# Design review: a nanobody against a bacterial HIT domain-containing protein

The target was a bacterial HIT domain-containing protein.

Target sequence: MKDCIFCRIIKGEIPKQFDFESDVLVVFPDINPSADIHLLIVPKQHIEAIESIEKEHARLLFEVYQTVSSLVAKNNLKDNFYRVVVNGGKAQHVPHLHFHLLGGQWKKMV

Starting nanobody, numbered sequentially along its chain: QVQLVESGGGLVQAGGSLRLSCTASGRTDSIEQIAWFRQAPGKERDRVSAIYLKTGSTWYHDSVKGRFTISRDNAKNTVYLQMNSLKPEDTAVYYCAASDDFLSTKAEDYDYWGQGTQVTVSS

Computed backbone of the complex, before any changes:
């Protein structure tokens, strides 16, 4: 969508280097990290919120958690602390579904 | 061990098409992705495209997006690269590579390599 900051990043209208990219998602650091590791996993499709998920998104959701599993390994988080968070309702600040991987030492508990 | 065998290279006129094949054999159950790299004379190996085997998702370098298509045939354990609208700049040795790591992007991250197949695009 034109007004969505994540859609603009995905289209290349806002320059961003991705830690990972496929045809369905991108990964990049949060600009204001809440933990030692704070990565955003963002679907390329504009899905507004978690309640907007449909059966057609099954492959995307599997890849999100496959990507999380690989990032946990890459960042040595298996035997450390990590969380995967989806903010909803008033906690969601960008109306484009995205997943937070938070690892290591937190600044704020979720 | 994993063995990768490429085929389908050759000489083609600009604007033409080729289809490369990569057949994997051996202990392939740990492979997370298969990618095509290319190496032009005097250049490093560059990642052209990838397919992520668990999800079916793909990736393309911007220089080939819209012209190249990666696909697979699970029954034959084969990955294809369909190359359309070929340009002289696509001239290179094309390599099939495989990695146990879903996130691999650079040549040094890939554990298994084919011997390469030459693609030459004449102007």
């Amino acid at each position: 969508m034109k007004d969505c900051i994540f859609c603009r990043i995905i289209k290349g209208e806002i320059p961003k280097q991705f830690d990972f990219e496929s045809d369905v998602l991108v990964v990049f650091p949060d600009i204001n990290p809440s933990a030692d590791i704070h990565l955003l996993i963002v679907p390329k499709q504009h899905i507004e919120a978690i309640e907007s998920i449909e059966k057609e998104h099954a492959r995307l959701l599997f890849e999100v958690y496959q990507t999380v599993s690989s990032l946990v390994a890459k960042n040595n988080l298996k035997d450390n602390f990590y969380r995967v968070v989806v903010n909803g309702g008033k906690a969601q600040h960008v109306p484009h579904l995205h997943f937070h991987l938070l690892g290591g030492q937190w600044k704020k508990m979720v | 061990q994993v063995q990768l065998v490429e085929s389908g290279g050759g000489l083609v006129q600009a604007g033409g098409s080729l289809r490369l094949s990569c057949t994997a054999s051996g202990r392939t159950d740990s492979i997370e992705q298969i990618a095509w790299f290319r190496q032009a004379p005097g250049k490093e190996r560059d990642r052209v495209s990838a397919i992520y085997l668990k999800t079916g998702s793909t990736w393309y370098h911007d220089s080939v997006k819209g012209r190249f298509t990666i696909s697979r045939d699970n029954a034959k354990n084969t990955v294809y690269l369909q190359m359309n609208s070929l340009k002289p700049e696509d001239t290179a040795v094309y390599y099939c590579a495989a990695s146990d790591d879903f996130l691999s992007t650079k040549a040094e991250d890939y554990d298994y390599w084919g011997q390469g197949t030459q693609v030459t695009v004449s102007s």

All structures and binding outcomes here were computed, not measured, and may be mistaken.

## Trial 1: T58→E and W59→H

The CDR2 mutations T58→E and W59→H came out far behind the parent, here the starting design, in the prediction. Binder T58 had hydrogen-bonded to target D23 through backbone and side chain, while binder W59 lay against target E21. The variant could not be placed reliably. A carboxylate beside these acidic residues may have been repelled, and histidine offered less packing surface than tryptophan.

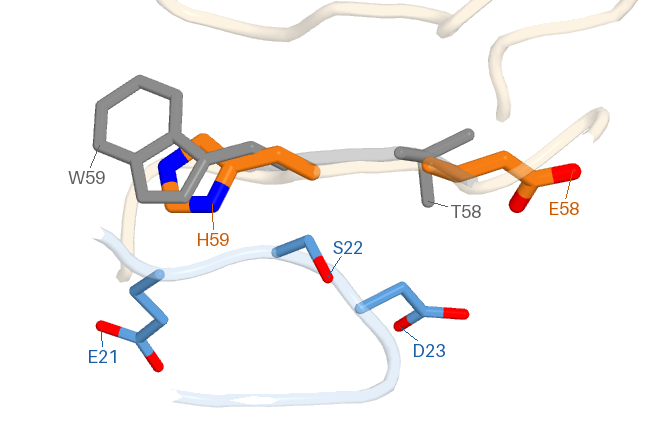
T58→E and W59→H, with old side chains in gray, new ones in orange and target E21, S22 and D23 in blue. Throughout, dashed lines are the polar contacts of just the one model drawn; the text goes by what most predictions agree on, which may be fewer bonds.

## Trial 2: T55→R and F102→L

Pairing T55→R in CDR2 with F102→L in CDR3 put the design behind in the prediction. Binder T55 had rested on target F62 and E63, hydrogen-bonding to target R59 and E63. Binder F102 had spanned target F20 and the helix residues E63, Q66, T67 and S70. No dependable pose emerged, but arginine was perhaps too long for its site, or leucine too small.

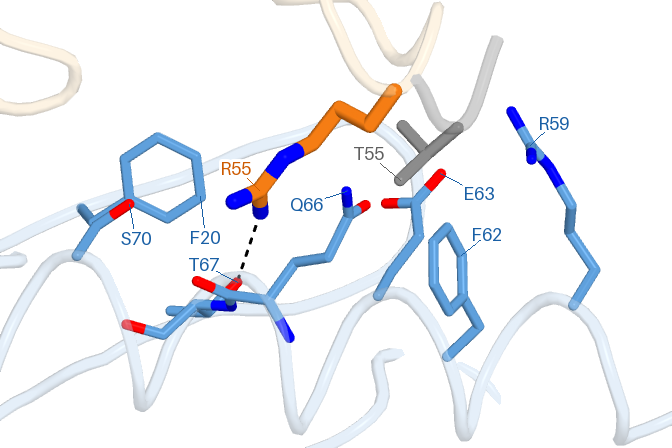
T55→R, with target residues including R59, F62 and E63.

## Trial 3: W59→H and L103→Y

With W59→H and the CDR3 mutation L103→Y, the prediction fell far behind the parent. Binder L103 had nestled among target F20, S70, L71 and K74, and the new contacts were unresolved. Tyrosine may have crowded that partly hydrophobic site, although shrinking the ring against target E21 could also have mattered.

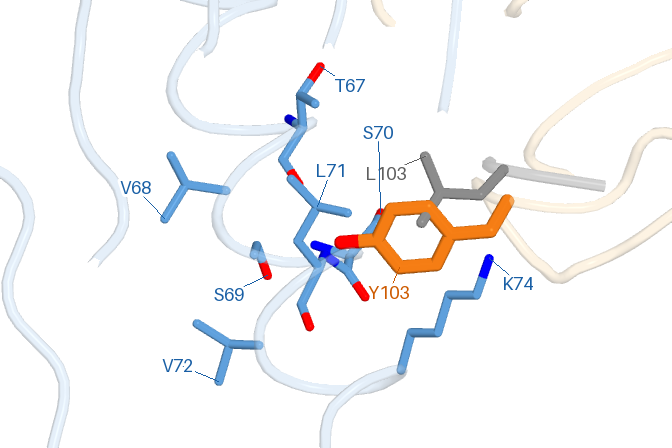
L103→Y, overlaid on the parent's pose, near target S70, L71 and K74.

## Trial 4: S104→A

S104→A in CDR3 came out ahead in the prediction and was carried forward. Neither serine nor alanine touched the target consistently. Elsewhere, binder K54 gained packing against target Q66 and binder W59 a hydrogen bond to target E21, while binder F102 lost touch with target T67. The benefit therefore seemed indirect, possibly a change in loop shape once the hydroxyl was gone.

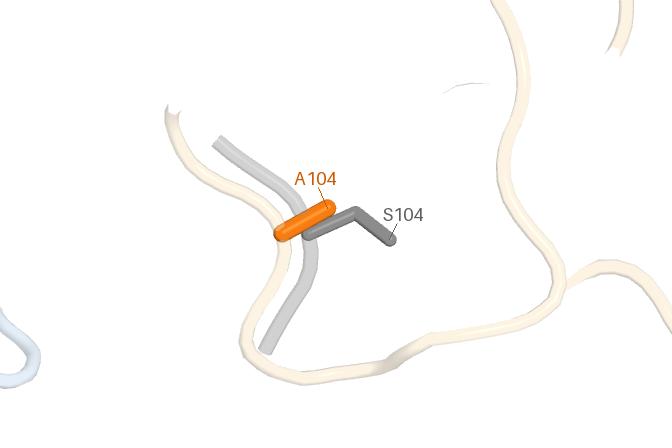
S104→A, with no target residue near enough to be drawn.

## Trial 5: K54→T and W59→V

K54→T and W59→V, both in CDR2, left the variant far behind its new parent in the prediction. Binder K54 had leaned on target Q66, and binder W59 had both covered and hydrogen-bonded to target E21. The variant's position was uncertain. Short, branched side chains probably lacked the reach for these contacts, and valine had no equivalent of the indole NH.

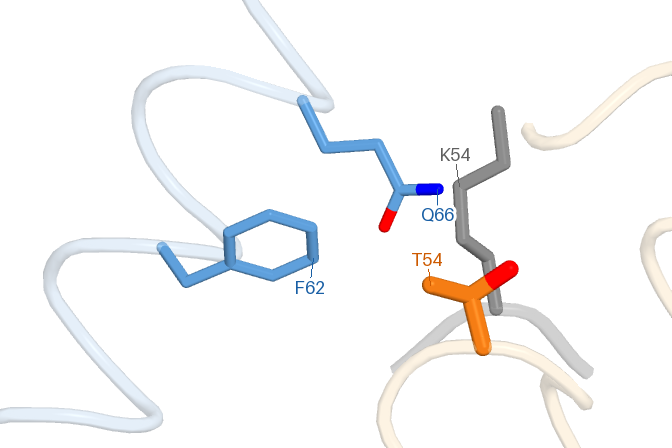
K54→T beside target F62 and Q66.

## Trial 6: F102→L and L103→N

The prediction placed F102→L with L103→N far behind. These CDR3 neighbors had together covered target F20 and the helix face around target S70, and their replacements gave no trustworthy arrangement. Shrinking one and making the other polar plausibly reduced the buried hydrophobic surface, since an amide is costly to take out of water without bonding partners.

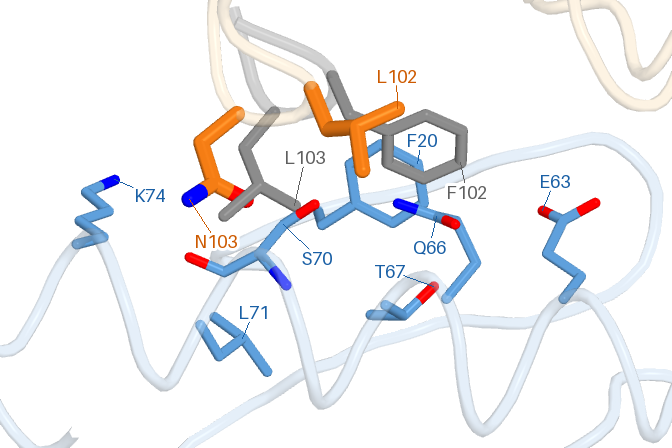
F102→L and L103→N, superimposed on the parent's pose, with target F20, S70, L71 and K74.

## Trial 7: D29→S and Y52→H

D29→S in CDR1 and Y52→H in CDR2 together came out far behind in the prediction. Binder D29 had made no lasting contact, whereas binder Y52 had lain against target F20 and S22 and hydrogen-bonded to the backbone of target E21. That made the smaller, more polar histidine the likelier cause, though the mutations were not separated and the new pose was unreliable.

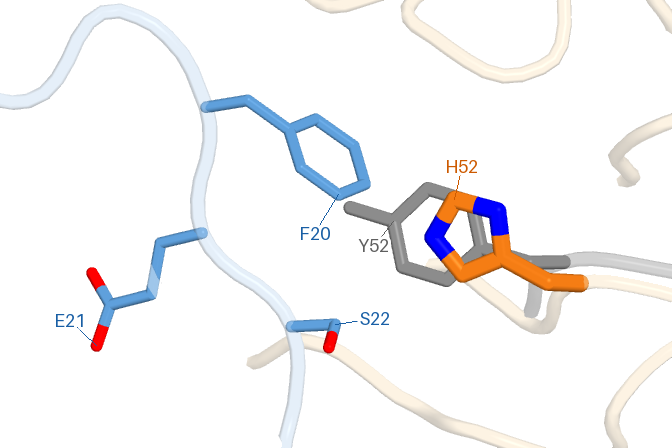
Y52→H beside target F20, E21 and S22.

## Trial 8: T58→A and F102→L

A variant carrying T58→A and F102→L finished behind the parent in the prediction. Binder A58 kept the backbone hydrogen bonds to target D23, which evidently did not require threonine. Binder L102 still met target F20 and S70 but no longer reached E63 or Q66. This suggested that a broad aromatic ring bridged the target's strand and helix better than leucine.

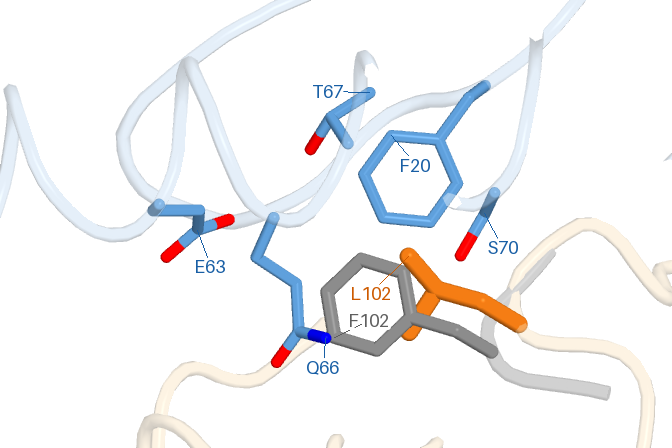
F102→L among target F20, E63, Q66 and S70.

## Trial 9: G56→D and T58→K

G56→D and T58→K moved the design ahead in the prediction, and both CDR2 mutations joined the parent. Binder position 56 only grazed target R59 before and after, and binder K58 retained the backbone bonds to target D23. The contacts thus did not explain the gain. Longer-range attraction was one possibility, as each new charge sat near an opposite charge on the target.

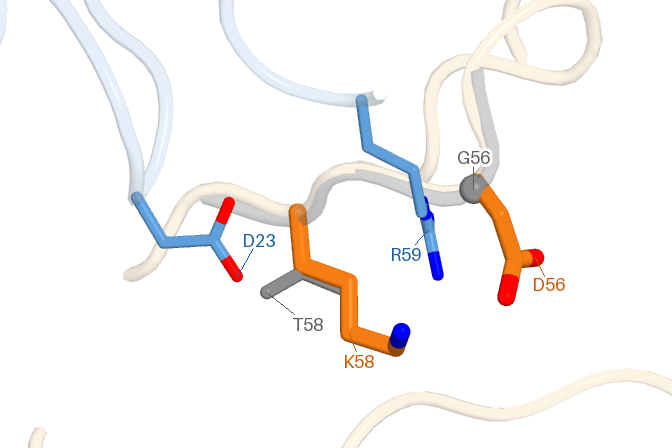
G56→D and T58→K, with target R59 and D23.

## Trial 10: Y52→D and S57→Y

In the prediction, Y52→D with S57→Y landed far behind. Binder S57 in CDR2 had hydrogen-bonded to target E63, and binder Y52 had covered target F20 and S22. The variant found no convincing position. Aspartate removed the ring and would have brought negative charge near target E21, while tyrosine may not have fitted the serine's space.

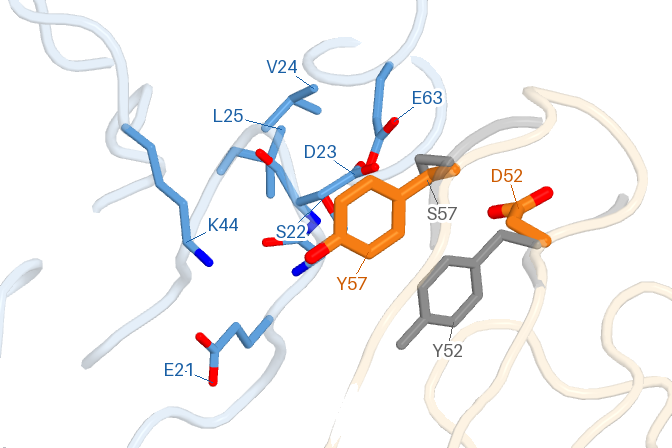
Y52→D and S57→Y, overlaid on the parent's pose, near target E21, S22, D23 and E63.

## Trial 11: Y52→F and F102→Y

Y52→F and F102→Y came out about level with the parent in the prediction, and the variant was not adopted. Binder F52 still lay against target F20 and S22 but lost the bond to the backbone of target E21. Binder Y102 met target F20, Q66 and S70, as phenylalanine had, and binder T55 lost its hydrogen bond to target E63. The rings seemed to matter more than the hydroxyls, although opposing effects could have cancelled.

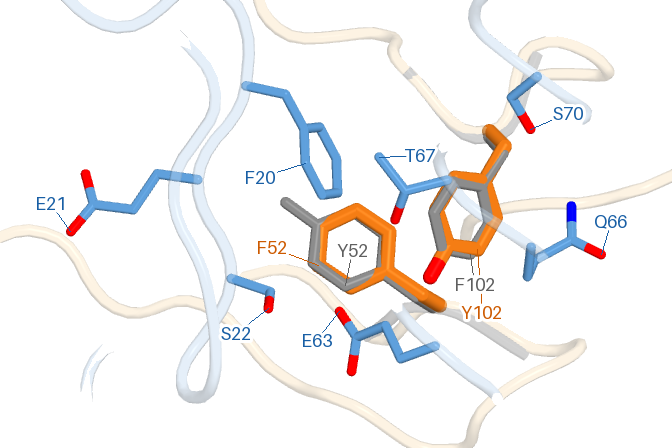
Y52→F and F102→Y around target F20, E21, S22, Q66 and S70.

## Trial 12: F102→Y and T105→K

Combining F102→Y with T105→K in CDR3 brought the design ahead in the prediction, making it the parent. Binder Y102 preserved the ring's packing, and binder K105 hydrogen-bonded to the backbone of target F18, where threonine had made no stable contact. Binder D101 gained a salt bridge with target K74, and binder S57 a hydrogen bond to target R59.

Against that, binder T55 lost its hydrogen bonds to target R59 and E63, and binder framework residue K65 came near the like-charged target K44. Lysine's longer reach was a plausible source of the gain, but neither mutation was tested alone.

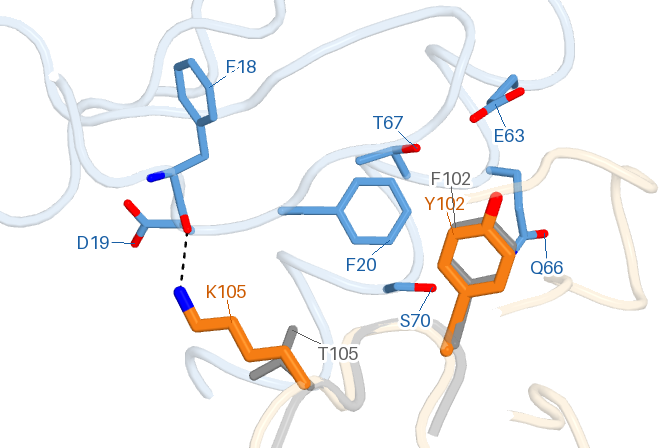
F102→Y and T105→K, with target F18, F20, Q66 and S70.

## Trial 13: S57→I and Y102→T

S57→I and Y102→T dropped the variant far behind in the prediction. Binder S57 had hydrogen-bonded to target R59 and E63, which an isoleucine side chain could not do. Threonine was probably too short to replace the ring against target F20, Q66 and S70. Without a reliable pose, either loss could have been responsible.

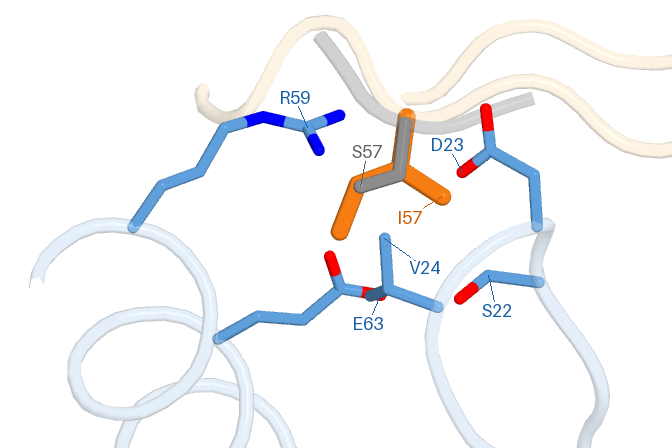
S57→I, placed on the parent's pose, near target D23, R59 and E63.

## Trial 14: Y52→T and Y102→G

The prediction put Y52→T with Y102→G far behind the parent. Both tyrosines had pressed against target F20, one from CDR2 and one from CDR3, and no clear binding mode remained. Lost aromatic packing was the simplest reading, and glycine may also have loosened CDR3.

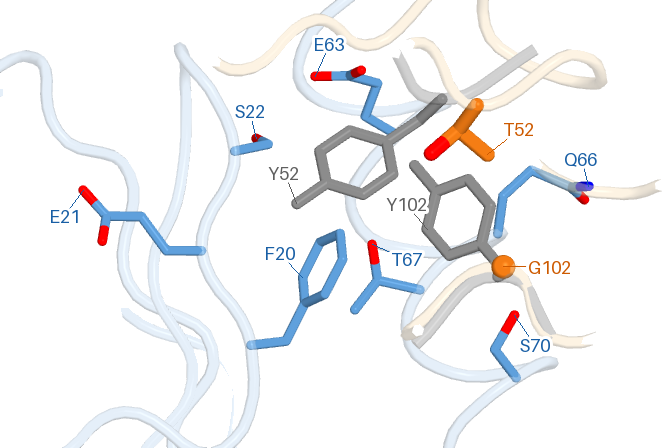
Y52→T and Y102→G around target F20, S22, Q66 and S70.

## Trial 15: D101→F and K105→R

D101→F and K105→R, both in CDR3, came out behind in the prediction. Binder R105 kept the bond to the backbone of target F18, and binder T55 regained its backbone bond to target R59. Binder F101, however, merely rested against target K74, where aspartate had formed a salt bridge. Nonpolar packing appeared a poor substitute for that charge pair, though a cost from arginine was not excluded.

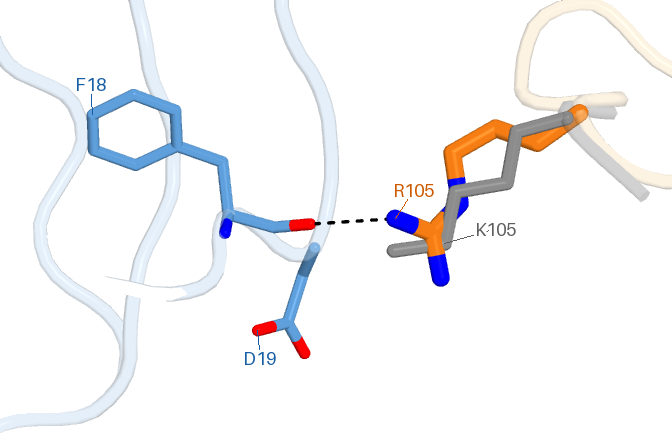
K105→R beside target F18 and D19.

## Trial 16: K58→N and L103→S

With K58→N and L103→S, the design ended far behind in the prediction. Binder N58 kept the backbone bonds to target D23 and added packing there, while binder S57 gained a bond to the same residue. Binder S103 still touched target F20, but lost target L71 and traded packing on target S70 and K74 for hydrogen bonds. The added polar contacts apparently could not repay the loss of leucine's burial, lysine's charge, or both.

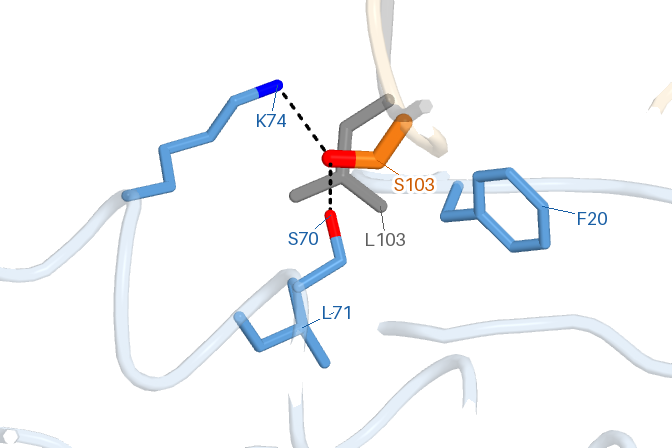
L103→S among target F20, S70, L71 and K74.

## Trial 17: Y52→L and T55→R

Y52→L plus T55→R fell far behind the parent in the prediction. Binder Y52 had engaged target F20, E21 and S22, and binder T55 had sat against target F62, E63 and Q66. The new contacts could not be established. Leucine lacked the flat ring, and arginine may have crowded the helix or been repelled by target R59.

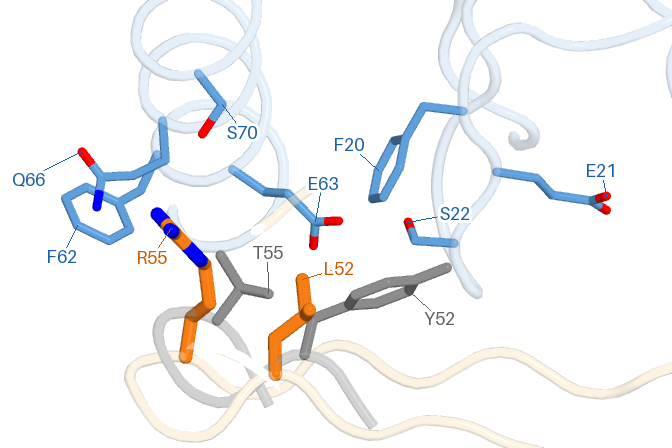
Y52→L and T55→R, with target F20, S22, F62 and E63.

## Trial 18: D101→Y

On its own, D101→Y came out behind in the prediction. The salt bridge to target K74 gave way to a glancing contact. Binder K65 also ceased to sit near target K44, but any relief of repulsion was insufficient. This single mutation supported the inference that negative charge was useful at binder position 101.

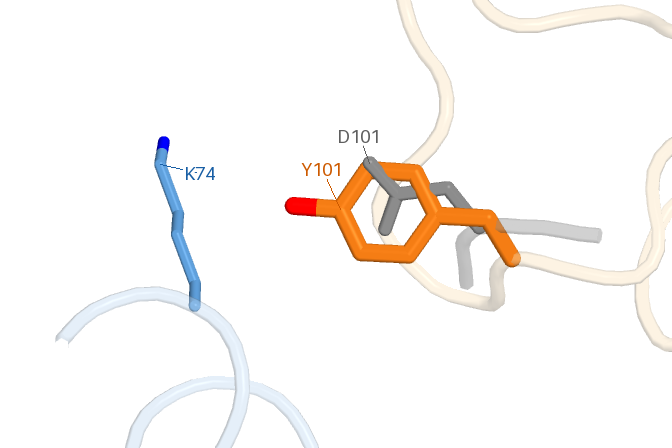
D101→Y beside target K74.

## Trial 19: L103→K

The single mutation L103→K sent the design far behind in the prediction. Leucine had filled the site formed by target F20, S70, L71 and K74, and the lysine variant had no credible pose. Burying a positive charge against hydrophobic residues, next to a target lysine, was probably too costly.

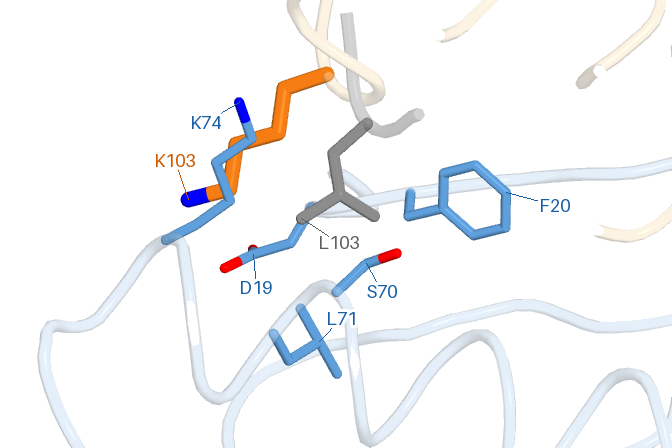
L103→K, with target F20, S70, L71 and K74.

## The final design

The best design was that of trial 12, carrying G56→D, T58→K, F102→Y, S104→A and T105→K. It came out far ahead of the starting nanobody in the prediction, with a confidently modelled interface.

Final sequence: QVQLVESGGGLVQAGGSLRLSCTASGRTDSIEQIAWFRQAPGKERDRVSAIYLKTDSKWYHDSVKGRFTISRDNAKNTVYLQMNSLKPEDTAVYYCAASDDYLAKKAEDYDYWGQGTQVTVSS

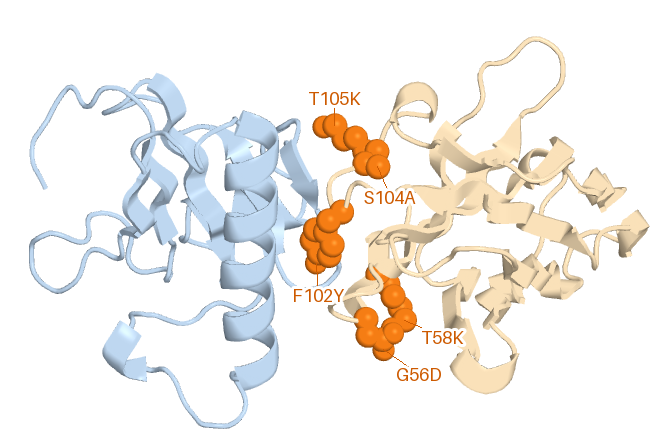
The final complex, with the target in pale blue, the binder in pale orange and side chains changed from the start as orange spheres.

## What this target wants from a binder

The predictions favored a hydrophobic core around target F20, made of aromatic rings at binder positions 52 and 102 and leucine at 103. In CDR2, they favored compact T55 and S57 against the target helix, W59 over target E21, and backbone bonds from position 58 to target D23, which survived several side-chain changes.

At the edges, the favored designs placed binder D101 by target K74, binder D56 by target R59 and binder K58 by target D23. They also had alanine at binder position 104 and a long hydrogen-bond donor at 105 reaching the backbone of target F18.

The predictions argued most directly against lysine at binder position 103 and tyrosine in place of D101. Paired mutations also cautioned against non-aromatic residues at 52 or 102, histidine at 52, bulky residues at 55 or 57, smaller ones at 59, and polar ones at 103, even when these added hydrogen bonds.